Researcher: The starting design is a 75-residue minibinder: MSIDDMNIEELKEFLKFLEERAKKYKNAGHLADLYYDGYANLTDEEIEEKYRKRNKRVVKRAKKRLKELEKEAKQ

Its target is the ribonuclease VapC from Glycomyces: MIVLDTNVISEISNPNGNERVYTWFGYLSKRKTAVTAVTVGEAWEGIVRLDEGARRKRLTDDFEGMLQEFFSGRVLPYDHAAAQHYAIISVKRSAAGLPIDKPDAQIAAICAARGFTLATRNIKDFIGTGIELINPWE

Computed backbone of the complex, before any changes:
């Protein structure tokens, strides 16, 4: 299972985006991709900040459609197992002098709890978290 | 993975994916507007055309690579 972080989702959503990333995503089986509830929450926050109106409604409909098409049943929760992994990751990175942002630590923890690979442009942000990493741009 | 890294079977599966995307561009909609400037005022037709152009370009490259590999396999 390959978990897509925010920068991968944003890139494949861009019709002018990096063709290598789009090709990589198109190569993957739909059943082998997932997103975290943390990433989904960030997207909804962006939508909810918009005033009520046609633009907000279009983005709501399109985001729900994307989740249904590509990630139905594969929006991964931040559950108790993830919380345990979060604590380990957060303390370990802090002790190494390389603190990790809370959303990134939560994403890594969800991946670690399930033994899943994370796809991200920002490999360096996740080094030392103990999860397998892929950079679709490279 | 790039198109140049795919084998014959992978390219055939990728071309099936691109065909499915060509039929379902409505689900991609205006989602670019969530992440990028410049998409808020595009019509559904305008944004669908942008996705169609990318898909067409990628199909052309995948088909070219598939023909190259099939020719090499016959030699």
């Amino acid at each position: 299972m390959i978990v897509l972080d925010t920068n991968v989702i944003s890139e494949i959503s861009n019709p002018n985006g990096n063709e290598r990333v789009y090709t990589w995503f198109g190569y993957l089986s739909k059943r082998k991709t997932a997103v975290t509830a943390v990433t989904v929450g960030e997207a909804w926050e962006g939508i909810v900040r918009l005033d009520e109106g046609a633009r907000r409604k279009r983005l709501t409909d399109d985001f729900e459609g994307m989740l249904q098409e590509f990630f139905s049943g594969r929006v991964l929760p931040y559950d108790h197992a993830a919380a345990q992994h979060y604590a380990i990751i957060s303390v370990k990175r802090s002790a190494a002098g390389l603190p990790i942002d809370k959303p990134d630590a939560q994403i890594a923890a969800i991946c670690a709890a399930r033994g899943f690979t994370l796809a991200t442009r920002n490999i360096k942000d996740f080094i030392g978290t103990g999860i397998e990493l892929i950079n679709p741009w490279e | 993975m790039s198109i140049d890294d795919m084998n014959i079977e992978e390219l055939k599966e990728f071309l099936k994916f691109l065909e499915e995307r060509a039929k379902k561009y409505k689900n991609a909609g205006h989602l670019a507007d969530l992440y990028y400037d410049g998409y808020a005022n595009l019509t559904d037709e305008e944004i669908e055309e942008k996705y169609r152009k990318r898909n067409k370009r990628v199909v052309k490259r995948a088909k070219k690579r598939l023909k190259e590999l099939e020719k090499e396999a016959k030699q």

How does the binder sit?

Modeller: All structures and outcomes here come from computation, not experiment. The binder's first helix runs from the target's Tyr27 and Tyr22 toward its Asp62 and Met66. The following loop sets three tyrosines against target residues 9 to 16, and the second helix covers target Pro15, Glu19 and Tyr22.

Researcher: The first round mutates the binder with Met6→Phe. The methionine rests on target Tyr27. Does the variant gain or lose affinity?

Modeller: It gains predicted affinity and becomes the incumbent, the design that further mutations build on. Phe6 keeps target Tyr27 and adds Thr23, while binder Met1 reaches target Arg20 and Trp24. The ring probably covers this helix face more fully.

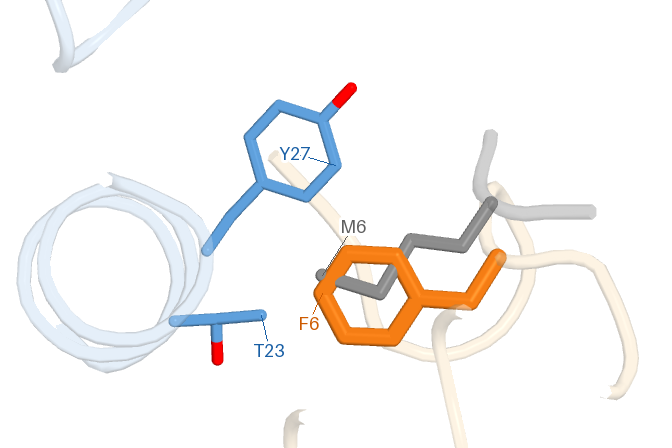
Met6→Phe beside target Thr23 and Tyr27, with the old side chain gray, the new one orange and target residues blue. Throughout, dashed lines are the polar contacts of just the one model drawn; some don't hold up in repeat predictions, and the text doesn't count them.

Researcher: Binder Leu18 lies against target Tyr22. Evaluate Leu18→Ile: better, worse or equivalent?

Modeller: A worse binder, as predicted, so leucine stays. Isoleucine still meets Tyr22, but binder Arg21 loses its salt bridge to target Glu69. Branching nearer the backbone may shift how the helix sits.

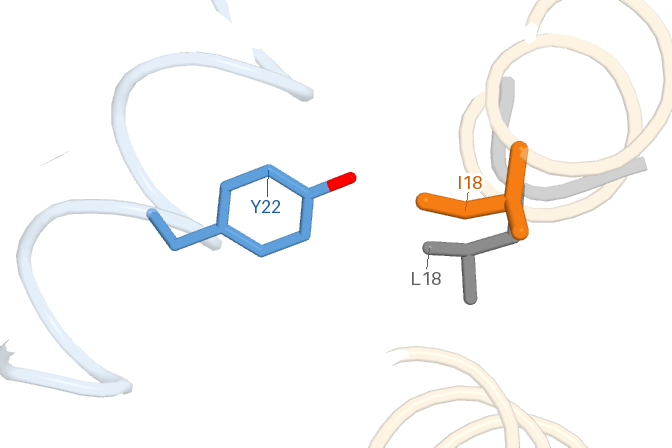
Leu18→Ile beside target Tyr22.

Researcher: Next come Arg21→Met and Asp33→Gln. The arginine pairs with target Glu69 and touches Phe70; the aspartate pairs with target Arg55 and touches Leu59. Is this predicted to improve on the incumbent?

Modeller: Yes, and both carry forward. Met21 keeps target Phe70, Gln33 hydrogen-bonds to target Arg58, and binder Tyr25 engages target Glu69 and Phe70. These contacts may outweigh the lost salt bridges, though neither mutation can be credited alone.

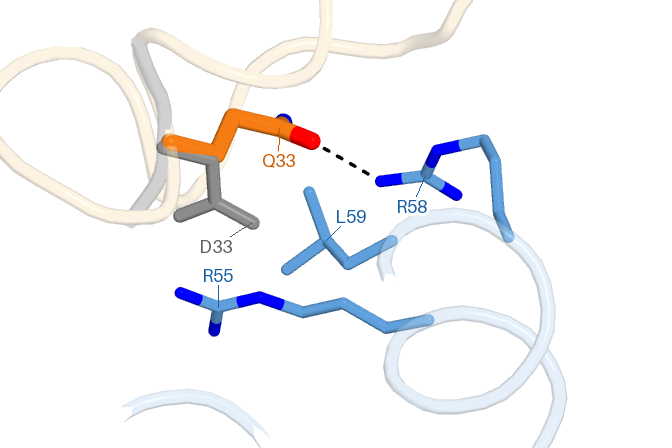
Asp33→Gln with target Arg55, Arg58 and Leu59.

Researcher: Binder Ala32 only grazes target Ser13, Asn14 and Pro15. Would Ala32→Met disrupt binding?

Modeller: Yes, predicted binding is badly disrupted, and the mutation is dropped. Methionine presses on Ser13 and Asn14, while binder Leu31 trades target Asp62 and Met66 for Leu59. In this background, the added bulk seems to displace its neighbor.

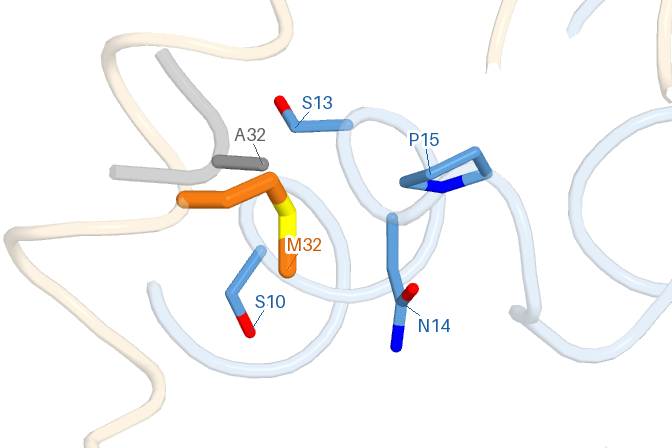
Ala32→Met with target Ser13, Asn14 and Pro15.

Researcher: Binder Tyr51 hydrogen-bonds to the backbone of target Ser13 and lies against Ser13 and Pro15. What happens to binding with Tyr51→Phe?

Modeller: It is expected to stay put, so tyrosine remains. Phenylalanine loses the hydrogen bond but keeps the packing and adds target Asn14, suggesting that the ring matters more than the hydroxyl.

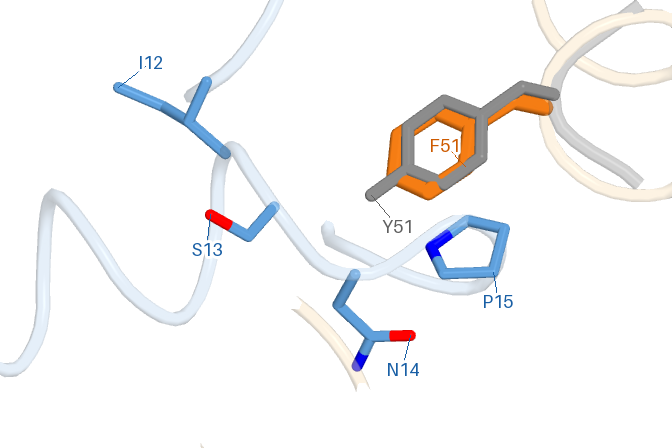
Tyr51→Phe with target Ser13, Asn14 and Pro15.

Researcher: Now Met1→Tyr, Leu34→Ile and Arg54→Lys. On the target, the methionine touches Trp24, Tyr27 and the Arg20 backbone, and the leucine touches Ile47. The arginine bonds to the Ile12 and Asn14 backbones while lying on Pro15 and Tyr22. Is affinity gained or lost?

Modeller: Much predicted affinity is lost, and the incumbent stands. Tyr1 loses the backbone bond to target Arg20, Ile34 adds target Gly46, and Lys54 loses target Ile12. Lysine probably cannot bridge backbone carbonyls as arginine's broad tip does, but its share of the loss is unknown.

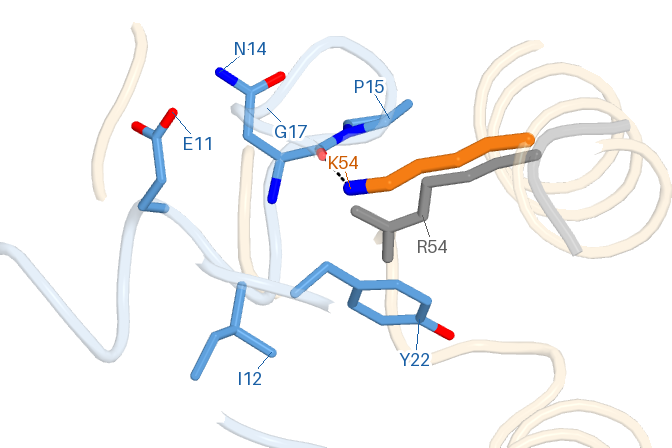
Arg54→Lys with target Ile12, Asn14, Pro15 and Tyr22.

Researcher: Evaluate Phe14→Arg, Tyr36→Pro and Arg57→Glu. The phenylalanine covers target Thr23 and Gly26, the tyrosine bonds to target Ser10 and touches Asn14, and the arginine skims target Pro15.

Modeller: A far worse predicted binder, so none is kept. The complex cannot be placed reliably, leaving the new contacts unknown. Removing two aromatic side chains from the interface is a plausible cause.

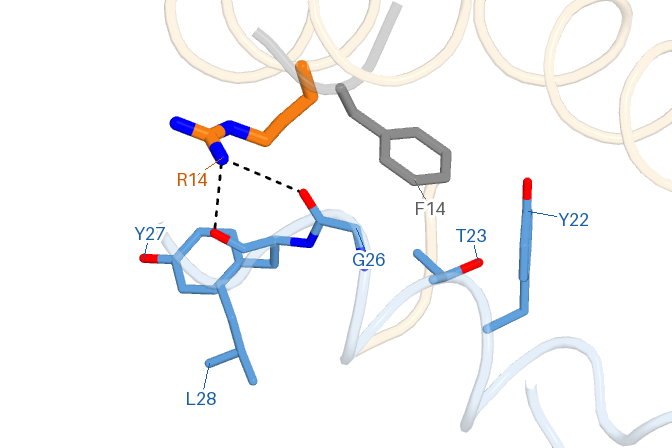
Phe14→Arg with target Thr23, Gly26 and Tyr27.

Researcher: Binder Gly29 hardly reaches target Ser13. Is Gly29→Leu a predicted improvement?

Modeller: No, roughly equal, and glycine stays. Leucine finds no lasting contact with the target, which probably explains why it adds nothing.

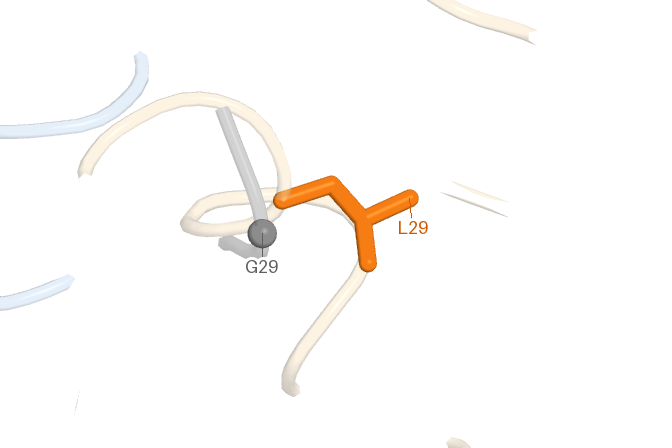
Gly29→Leu, with no target residue near enough to draw.

Researcher: Binder Lys50 leans on target Pro15. Would Lys50→Leu disrupt binding?

Modeller: No, it enhances predicted binding and joins the incumbent. Leucine touches the same proline, so no new contact explains the gain. A nonpolar side chain may simply suit that ring better than a flexible, charged one.

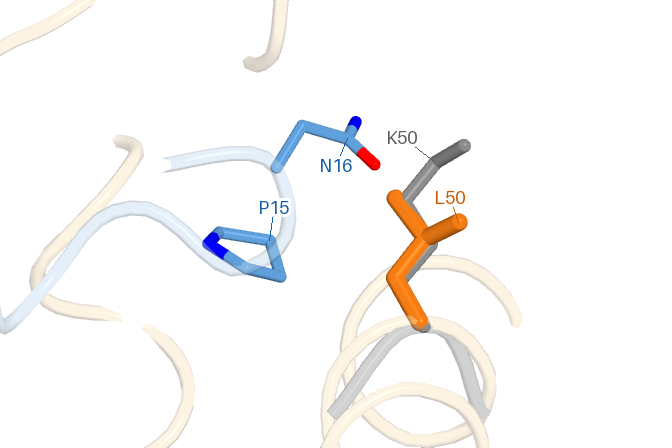
Lys50→Leu with target Pro15 and Asn16.

Researcher: Take Phe14→Val, Tyr35→Gln and Arg54→Met. On the target, the phenylalanine covers Thr23 and Gly26, the tyrosine covers Ile9 and Ser10, and the arginine holds the Ile12 and Asn14 backbones. What happens to binding?

Modeller: It is predicted to fall sharply, so all are discarded. Val14 trades target Gly26 for Tyr27, Gln35 loses target Ile9, and Met54 keeps its packing without the hydrogen bonds. Smaller packing surfaces and missing donors could both contribute.

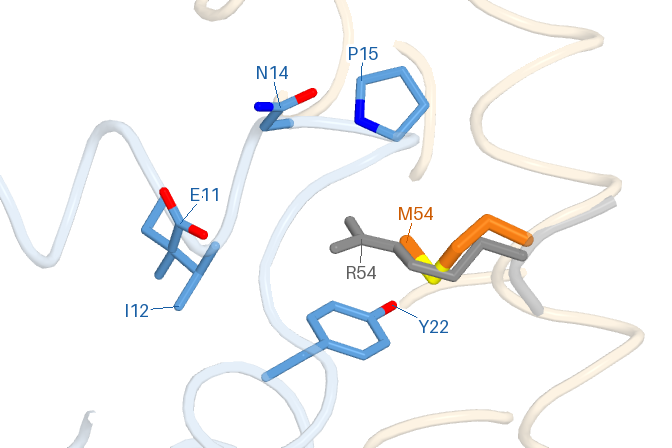
Arg54→Met with target Ile12, Asn14, Pro15 and Tyr22.

Researcher: This round has Ala32→Ile, Tyr35→Thr and Arg54→Lys. The alanine brushes target Ser13 and Pro15, and the other two start with the contacts just described. Does it gain or lose affinity?

Modeller: It loses heavily in the prediction, leaving the incumbent unchanged. Ile32 meets target Ser13, Asn14 and Pro15, but Thr35 loses target Ile9 and Lys54 loses target Ile12. Binder Tyr36 also loses hydrogen bonds to target Ser10 and Glu11. Together, the mutations appear to loosen the hold on this stretch.

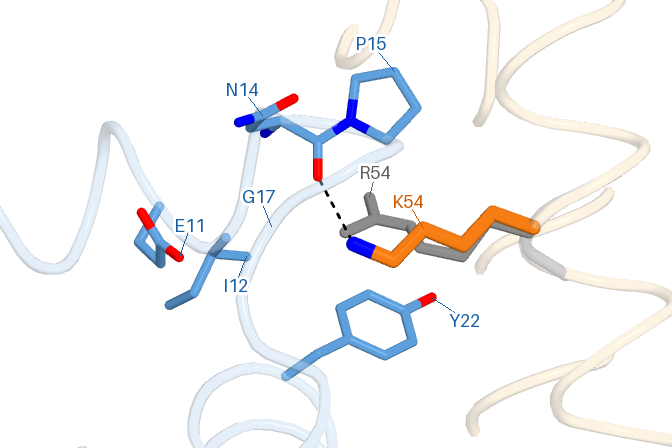
Arg54→Lys with target Glu11, Ile12, Asn14 and Tyr22.

Researcher: Binder Ala28 is just within reach of target Asp62. Is Ala28→His better, worse or equivalent?

Modeller: Equivalent in predicted binding, so it is not adopted this round. Histidine also only grazes Asp62, apparently too lightly to matter.

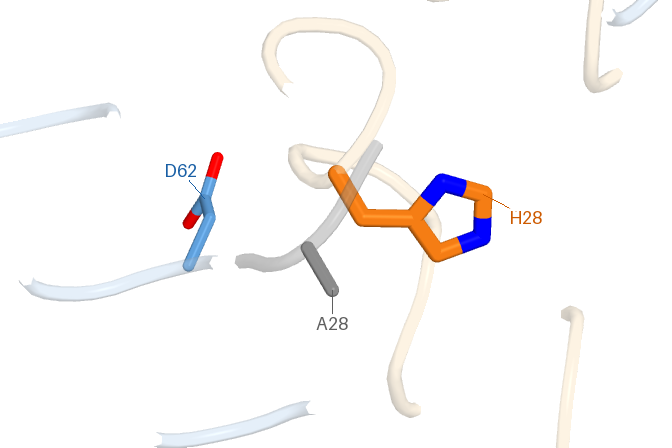
Ala28→His beside target Asp62.

Researcher: Now Lys24→Phe comes with Ala28→His and Ala32→Met. The lysine forms a salt bridge with target Glu69; the first alanine skims target Asp62, the second Ser13 and Pro15. Is this predicted to improve on the incumbent?

Modeller: Yes, and all three carry forward. Phe24 spreads over target Gly65, Met66, Glu69 and Phe70, His28 hydrogen-bonds to target Asp62, and Met32 rests on target Pro15. Aromatic cover of a largely nonpolar patch may help, but Phe24 is not tested alone. Since His28 alone is neutral and Met32 harms an earlier incumbent, context seems to matter.

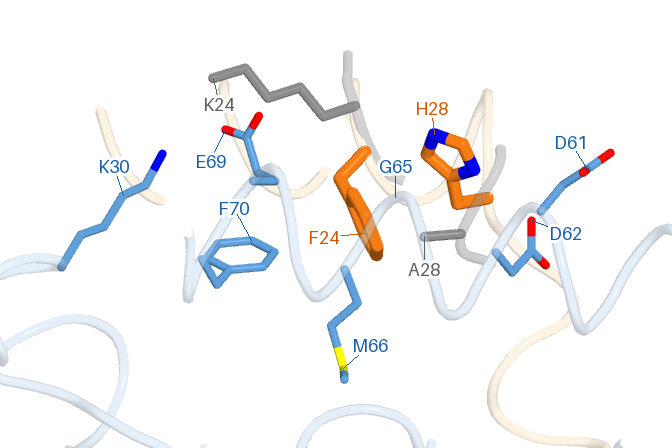
Lys24→Phe and Ala28→His with target Asp62, Gly65, Met66, Glu69 and Phe70.

Researcher: Binder Phe6 covers target Thr23 and Tyr27, and binder Leu31 nestles against target Asp62, Phe63 and Met66. Would Phe6→Glu with Leu31→Phe disrupt binding?

Modeller: Yes, severely in the model, so neither stays. Glu6 loses target Thr23, while Phe31 adds target Ser13 but loses its backbone hydrogen bond to Asp62. Charge at one packing site and crowding at the other are both plausible causes.

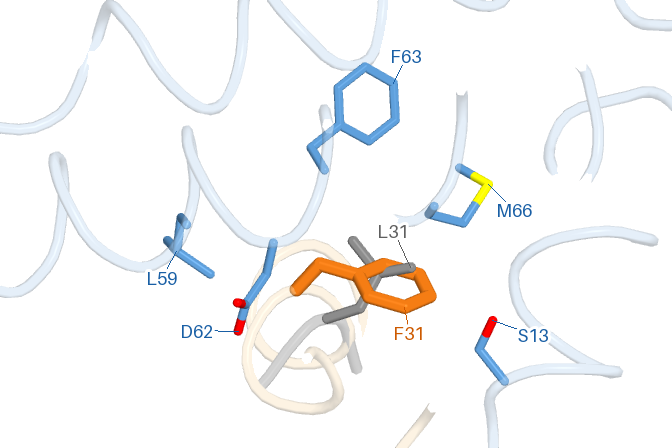
Leu31→Phe with target Ser13, Asp62, Phe63 and Met66.

Researcher: What happens with Phe14→Tyr, Phe17→Tyr and Arg57→Tyr? On the target, the first ring touches Thr23 and Gly26, the second touches Tyr22, Phe25 and Gly26, and the arginine scarcely meets Glu19.

Modeller: Predicted binding goes down, and the incumbent holds. Those contacts persist and Tyr14 adds a hydrogen bond to target Thr23, while binder Glu10 loses one to target Tyr27. The contacts do not clearly explain the decline, though partly burying hydroxyls may carry a cost.

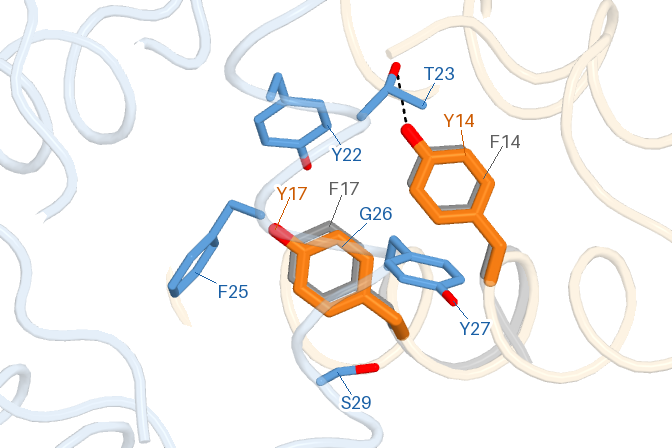
Phe14→Tyr and Phe17→Tyr with target Tyr22, Thr23, Phe25 and Gly26.

Researcher: Consider Glu10→Lys, Asn27→Lys and Gly38→Glu. The glutamate touches and hydrogen-bonds to target Tyr27, the asparagine brushes target Asp62, and the glycine has no consistent partner. Is affinity gained or lost?

Modeller: Predicted affinity is gained, making this the incumbent. Lys10 lies along target Tyr27 and bonds to its backbone, while binder Lys27 and Glu38 add no contacts. Binder Met21 gains target Phe25, and binder Tyr25 moves its hydrogen bond from target Ile12 to Ser13. A subtle reseating may be responsible, with no single mutation isolated.

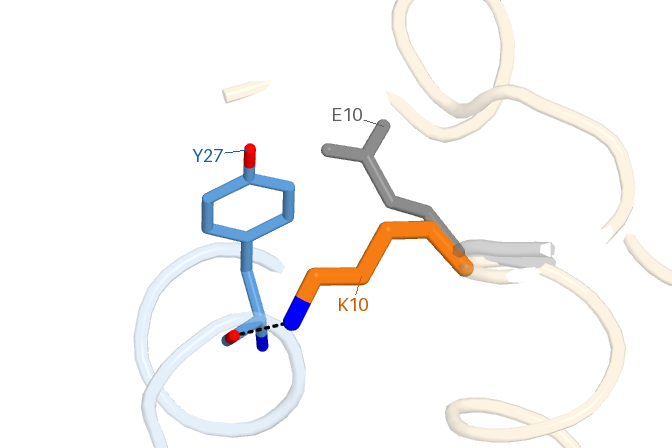
Glu10→Lys beside target Tyr27.

Researcher: Binder Leu50 sits on target Pro15. Evaluate Leu50→Phe.

Modeller: A worse predicted binder, so leucine stays. The ring adds target Asn16, but binder Met21 loses target Phe25 and binder Tyr25 loses target Ser13. This site seems to prefer a nonpolar side chain of moderate size.

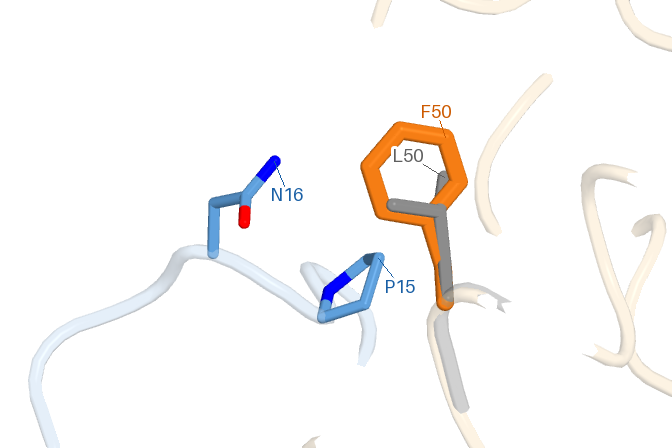
Leu50→Phe with target Pro15 and Asn16.

Researcher: Now Glu20→His, Leu31→Met and Tyr39→Asn. On the target, the glutamate pairs with Lys30 but lies near like-charged Glu69, and the leucine touches Asp62, Phe63 and Met66. The tyrosine bonds to Asn14 and Asn16 across Pro15. Is this a predicted improvement?

Modeller: No, a large step backward, and none is kept. His20 trades target Lys30 for Glu69 and Phe70, Met31 loses target Phe63, and Asn39 makes no stable contact. Those losses probably outweigh any relief of charge repulsion.

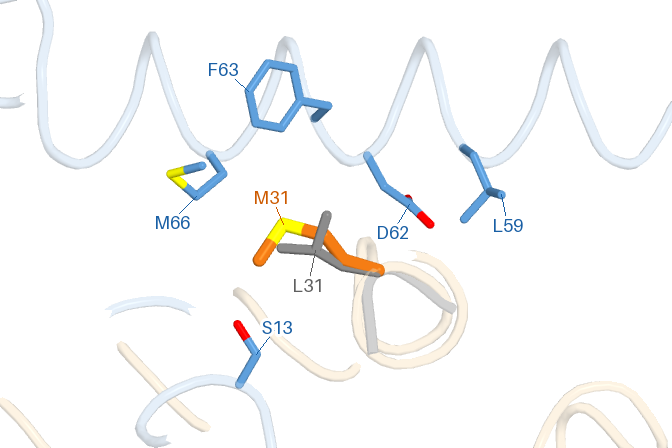
Leu31→Met with target Asp62, Phe63 and Met66.

Researcher: Which design is best overall?

Modeller: The incumbent carrying Met6→Phe, Glu10→Lys, Arg21→Met, Lys24→Phe, Asn27→Lys, Ala28→His, Ala32→Met, Asp33→Gln, Gly38→Glu and Lys50→Leu. It is predicted to bind far better than the start, with a confidently modelled interface.

Its sequence is: MSIDDFNIEKLKEFLKFLEEMAKFYKKHGHLMQLYYDEYANLTDEEIEELYRKRNKRVVKRAKKRLKELEKEAKQ

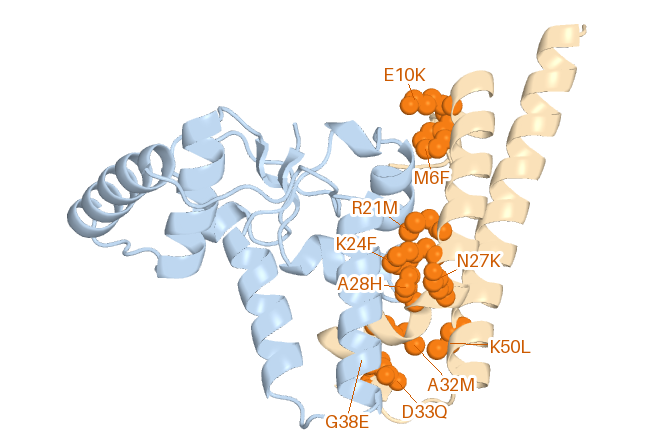
The final complex, with the target pale blue, the binder pale orange and side chains that differ from the start as orange spheres.

Researcher: What does this target want from a binder?

Modeller: The predictions favor nonpolar cover on two target helices. Binder Phe6, Phe14, Phe17 and Leu18 cover target residues 22 to 27. Binder Met21, Phe24 and Leu31 cover the patch around target Phe63, Met66 and Phe70, with binder His28 bonding to target Asp62 alongside.

Along target residues 9 to 16, they favor packing combined with hydrogen bonds: binder tyrosines at 35, 36 and 39, leucine at 50, an aromatic ring at 51, and arginine at 54 to reach the target backbone. Single mutations support the choices at 6, 18, 50 and 51; the rest are inferred from contacts and grouped mutations.

The predictions disfavor isoleucine at binder position 18 and phenylalanine at 50. Less certainly, they disfavor charge at 6, shrinking the loop tyrosines, and replacing Phe14, Leu31 or Arg54. Bulk at 32 is a risk that appears to depend on the surrounding residues.